# Fitting a nanobody to a DUF4878 protein

A phenylalanine sits in a loop near the end of our target, a DUF4878 domain-containing protein from Bacteroidota. Together with leucine and aromatic side chains from a nearby helix, it offers a nanobody an oily surface edged with polar groups.

The target: MTKRIFSIFLIALVFISCNNNEKPTTAIDTGRLFIRTTLDGNFTDAEPLLYKDTINIELFDSYKNFYNSHISEADKKSYKESDYTINKYQDLNDSTAVINYSNSYMKKPMEVKIIRDKGEWKIDFKHTSAGNTSN

The starting nanobody: QVQLQESGGGLVQAGGSLRLSCKASGISGQFAMTTWYRQAPGKERELVALIINPLPPYTVDSVKGRFTISRDNVQNTVYLEMNNLKPEDTAVYYCNALDSDDKRKYWGQGTQVTVSS

Every structure here is predicted, and every verdict on binding is computed from those models rather than measured. Each candidate makes one or more swaps in the reference, the best nanobody so far. Numbering runs sequentially along each chain, without an antibody scheme.

## CDR2 and its neighbouring loops

Q: What happens with L to S at position 55, in CDR2?

A: The swap is expected to reduce affinity, so the starting design remains the reference. The binder's L55 rests against target T38, Y63 and F125, whereas the serine version has no reliable pose. A small polar side chain probably leaves this oily patch poorly covered.

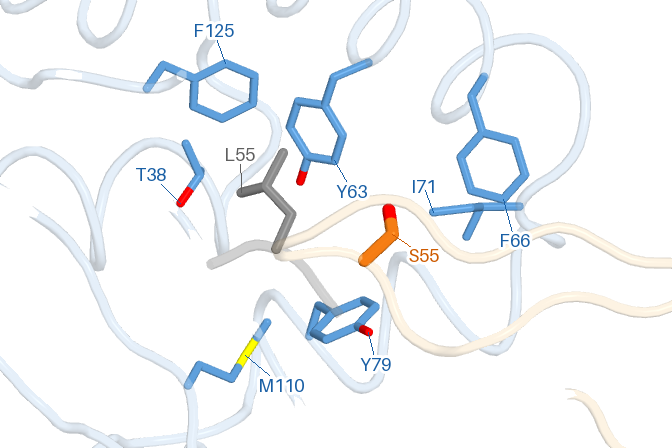
L to S at position 55, with the old side chain gray, the new one orange and target residues, including T38, Y63 and F125, blue. Here and below, any dashes link polar atoms that lie close in one sampled model; the discussion ignores those that don't recur across predictions.

Q: What about a swap in each CDR: A to P at position 32, N to S at position 53 and S to A at position 100?

A: This is a predicted gain, and all three enter the reference. P32 keeps alanine's contacts with target L59 and K126. S53 retains a hydrogen bond to the target's T128 backbone but leaves S129 and A130, while the binder's A100 only grazes the target. These contacts don't explain the gain, and no single swap can claim it.

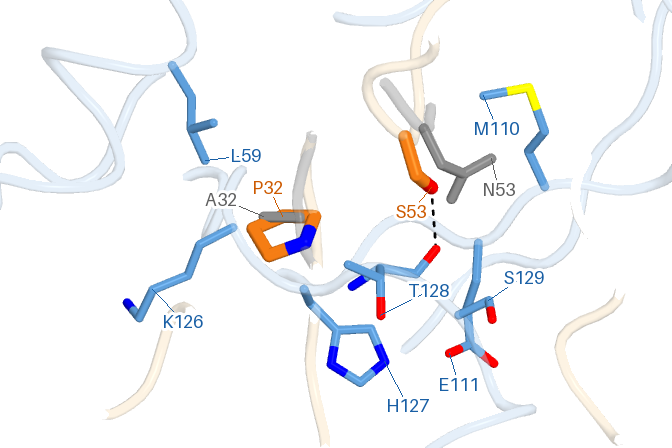
N to S at position 53 and A to P at position 32, near target L59, K126 and T128.

Q: How does CDR2 respond to L to D at position 50 with P to I at position 57?

A: Predicted affinity falls sharply, and the reference stands. L50 lies against target F66 and P57 against target M106, but the candidate cannot be placed with confidence. A carboxylate beside an aromatic face is a plausible cost, though the swaps aren't tested separately.

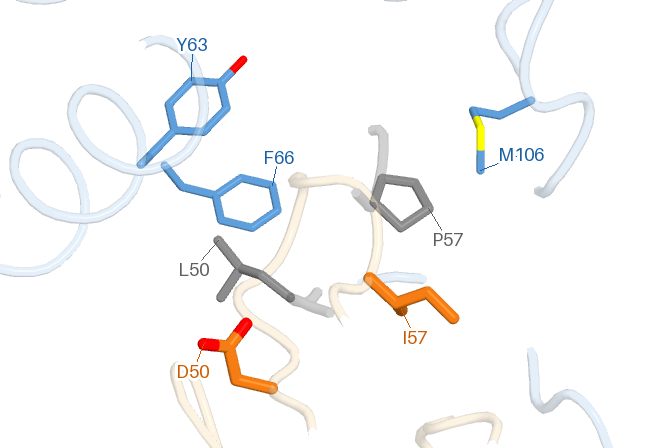
L to D at position 50 and P to I at position 57, with target Y63, F66 and M106.

Q: What follows from L to G at position 55, P to T at position 56 and P to W at position 57?

A: A large predicted loss follows, so none is kept. In the reference, L55 covers the oily patch, P56 meets target Y79 and hydrogen-bonds through its backbone to target Y63, and P57 touches target M106. The candidate has no dependable pose, perhaps because it gives up both hydrophobic bulk and proline stiffness.

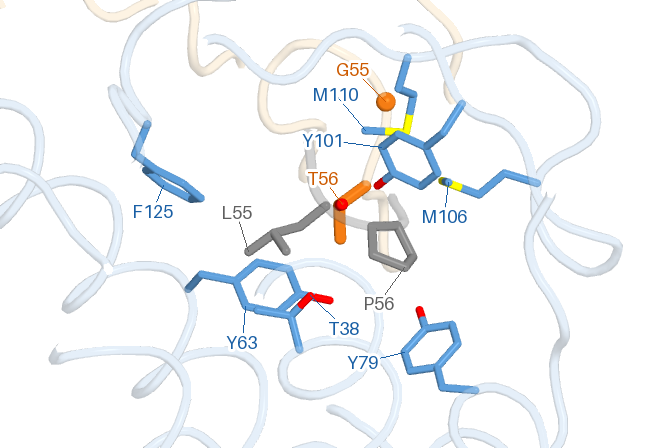
L to G at position 55 and P to T at position 56, laid onto the earlier design's pose near target Y63, Y79 and F125.

Q: How do Q to F at position 30, P to K at position 54 and P to N at position 57 fare?

A: They are expected to reduce affinity greatly and are dropped. The binder's Q30 only brushes the target, P57 meets target M106, and P54 nestles against target V112 and F125, its backbone bonded to Y101. No convincing pose emerges after the swaps. A long, charged lysine may suit that nook badly, but its effect isn't isolated.

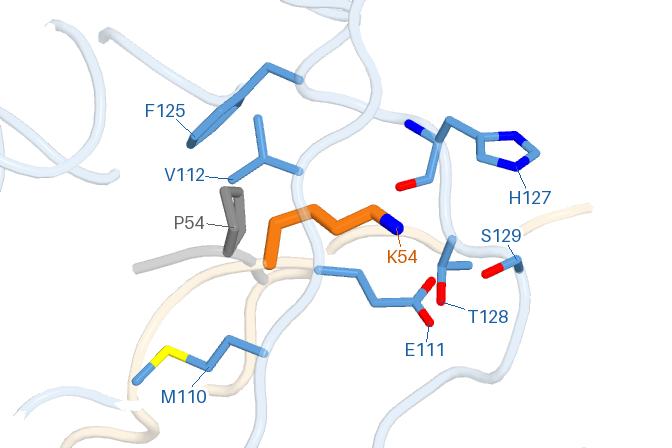
P to K at position 54, beside target M110, V112 and F125.

Q: In CDR1, what comes of G to L at position 29 with P to R at position 32?

A: The pair brings a steep predicted loss, leaving the reference unchanged. G29 has no steady partner, P32 leans on target L59 and K126, and the candidate's placement is uncertain. Arginine might repel that lysine, or the loop may need glycine's flexibility.

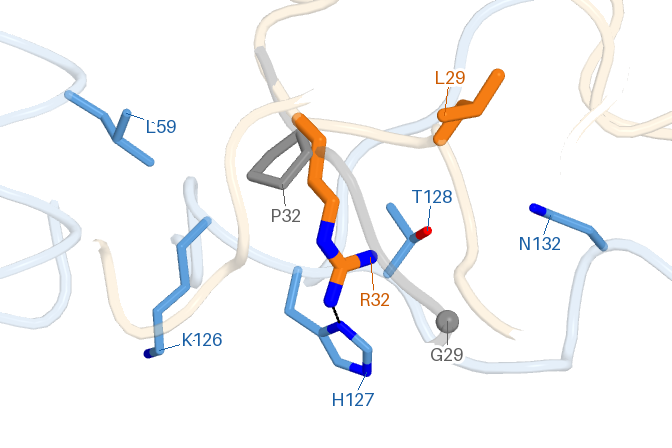
G to L at position 29 and P to R at position 32, near target L59, K126 and H127.

Q: What does P to S at position 54 do alone?

A: It is expected to enhance affinity and joins the reference. Serine keeps the backbone hydrogen bond to target Y101 and the contact with V112, but loses F125. The binder's S53 now touches F125 and bonds to its backbone, while framework N73 bonds to target T128. Removing the proline ring may let the loop settle more comfortably.

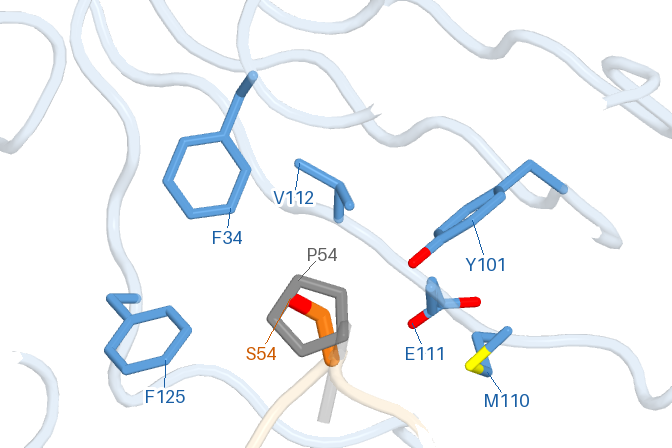
P to S at position 54, among target Y101, V112 and F125.

## Along the target's helical face

Q: How does A to P at position 100, in CDR3, compare?

A: Predicted affinity is about the same, so alanine stays. Proline sits more firmly on target I55, and the binder's Y58 gains a hydrogen bond to the target's S72 backbone. Lost contacts with target S129 and T54 may offset this.

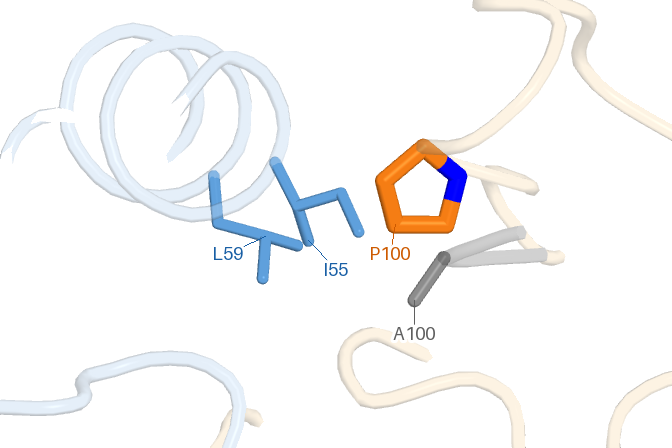
A to P at position 100 near target I55 and L59, with the old binder laid onto the new pose.

Q: What is the effect of I to F at position 52 with L to F at position 98?

A: The result is a predicted loss, and neither is retained. F52 adds target F125 to an existing Y63 contact, and F98 meets target I55 and L59 as leucine does. However, the binder's S53 loses its hold on F125, and M33 leaves target S62. The larger rings may displace their neighbours.

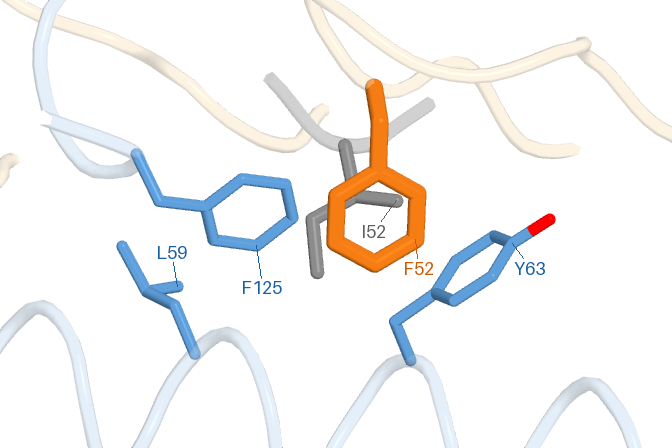
I to F at position 52, beside target L59, Y63 and F125.

Q: Where does Y to G at position 58, in CDR2, lead?

A: It leads to a predicted gain and a new reference. Tyrosine lies against target F66, H70 and I71 and bonds to the H70 backbone, while glycine merely skims F66. Elsewhere, binder I52 reaches target S62, binder V60 meets H70, and the P56 backbone bonds to target Y63, although other contacts lapse. The benefit may come from the loop reseating itself.

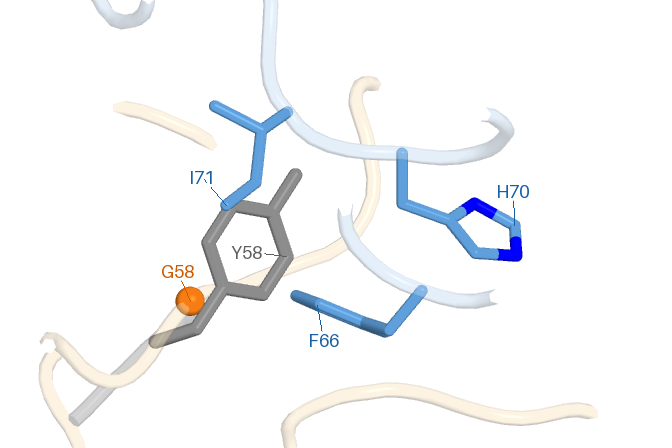
Y to G at position 58, facing target F66, H70 and I71.

Q: What happens with L to I at position 98, in CDR3?

A: This is expected to reduce affinity sharply, so leucine remains. It presses against target L59, whereas isoleucine only brushes target I55, E58 and L59. In CDR2, S54 also loses target V112. Isoleucine branches closer to the backbone, which may spoil its reach toward the helix.

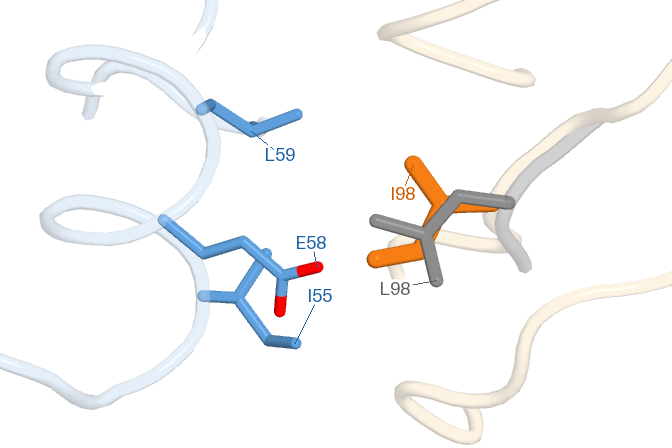
L to I at position 98, opposite target I55, E58 and L59.

Q: And K to H at position 105, also in CDR3?

A: Little changes in predicted affinity, and lysine stays. Its salt bridge to target E58 gives way to a hydrogen bond and close contact from histidine, apparently a fair exchange.

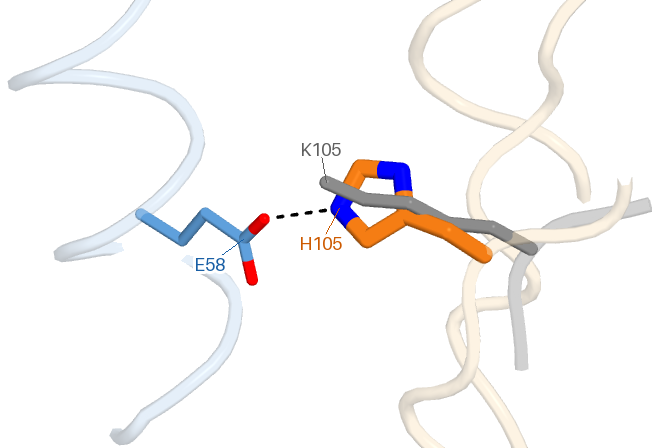
K to H at position 105, next to target E58.

## Where helix, strands and loop meet

Q: How do S to F at position 28, P to Y at position 56 and G to M at position 58 work together?

A: Expected affinity stays roughly level, and the reference holds. Position 28 has no steady contact either way. Y56 trades proline's contacts with target Y63 and Y79 for others, including hydrogen bonds to the target's N103 and K108 backbones. M58 spreads across target Y63, F66, Y67 and I71. More contact alone does not ensure a predicted gain.

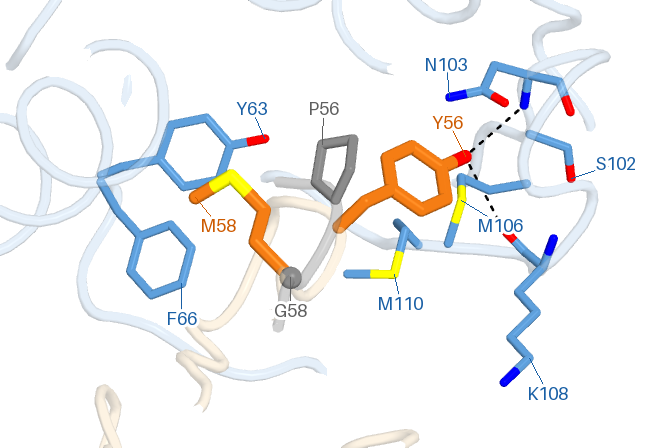
P to Y at position 56 and G to M at position 58, with target Y63, F66, N103 and K108.

Q: What about I to H at position 52 with L to I at position 55?

A: Together they are expected to enhance affinity, and both carry forward. H52 gives up target L59, S62 and Y63 but stays on F125 and bonds to its backbone, as the binder's S53 lets go. The binder's I55 keeps leucine's partners, target F34, T38, Y63 and F125, and S54 gains a bond to the target's E111 backbone. Histidine may suit a spot that is both oily and polar, though the credit belongs to the pair.

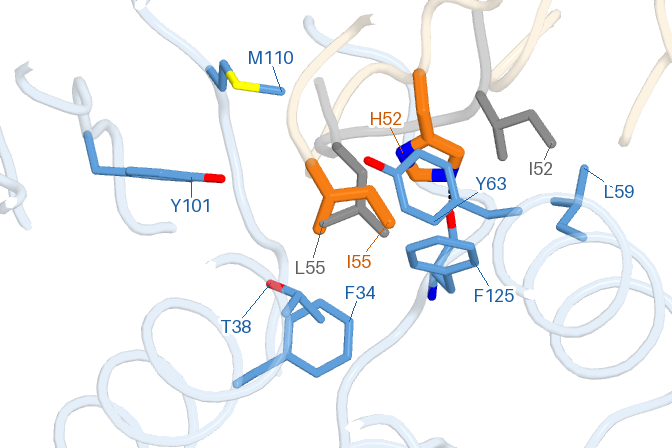
I to H at position 52 and L to I at position 55, among target F34, T38, Y63 and F125.

Q: What comes of L to F at position 50, S to K at position 53 and I to V at position 55?

A: The trio gives a predicted loss and is set aside. Each position keeps its partners, and K53 also leans on target H127. Yet framework L47 loses target F66, and the P56 backbone loses its bond to target Y63. Resizing the hydrophobic side chains may shift the surrounding fit.

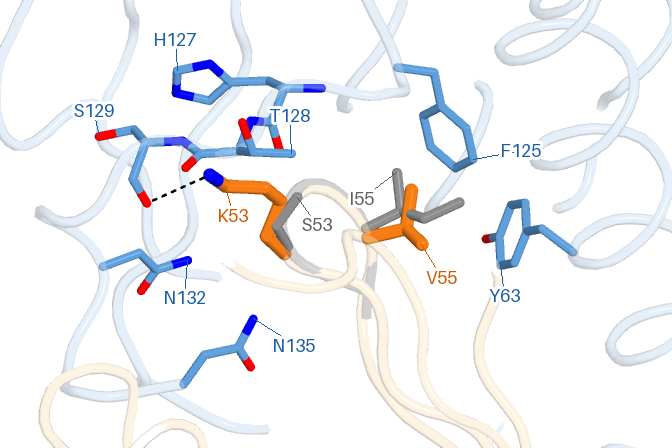
S to K at position 53 and I to V at position 55, near target Y63, F125 and H127.

Q: How does S to Q at position 53 fare alone?

A: The prediction is essentially unchanged, so serine stays. Glutamine replaces a hydrogen bond to the target's H127 backbone with one to S129 and touches T128. The backbone pairing with target E111 survives, which may help explain the tolerance.

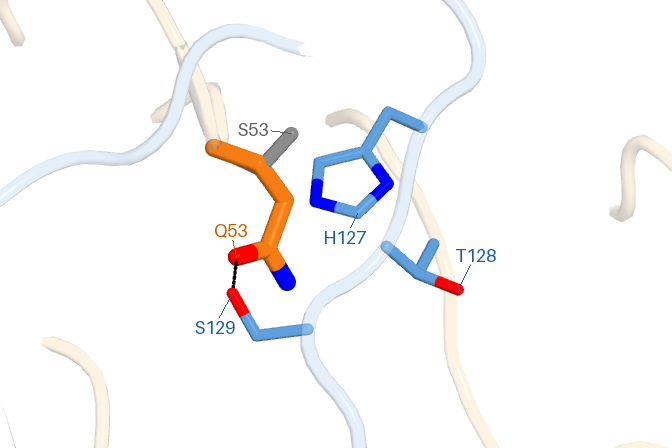
S to Q at position 53, beside target H127, T128 and S129.

## The whole interface

The best design carries P32, H52, S53, S54, I55, G58 and A100. It shows a large predicted gain over the start, with a confidently modelled interface.

Its sequence: QVQLQESGGGLVQAGGSLRLSCKASGISGQFPMTTWYRQAPGKERELVALIHSSIPPGTVDSVKGRFTISRDNVQNTVYLEMNNLKPEDTAVYYCNALDADDKRKYWGQGTQVTVSS

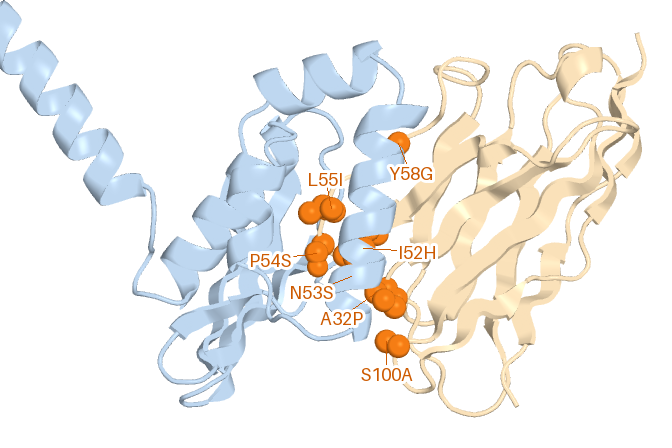
The final complex, with the target pale blue, the binder pale orange and side chains that differ from the start as orange spheres.

The predictions favor a binder anchored by CDR2. Position 55 suits leucine or isoleucine against target F34, T38, Y63 and F125, supported by L50 on target Y63 and F66. Around them, polar H52, S53 and S54 hydrogen-bond to the target's backbone. Serine is favored over proline at 54, and glycine over tyrosine at 58, while P56 and P57 meet target Y79.

Along the helix, the models favor P32 and L98 against target L59, with lysine or histidine at 105 for target E58. Binder positions 53 and 100 allow some variety.

The clearest swaps to avoid are serine at 55 and isoleucine at 98. New charges at 32, 50, 53 or 54 and phenylalanine at 50, 52 or 98 also accompany predicted losses, but only alongside other swaps, so those warnings are less certain.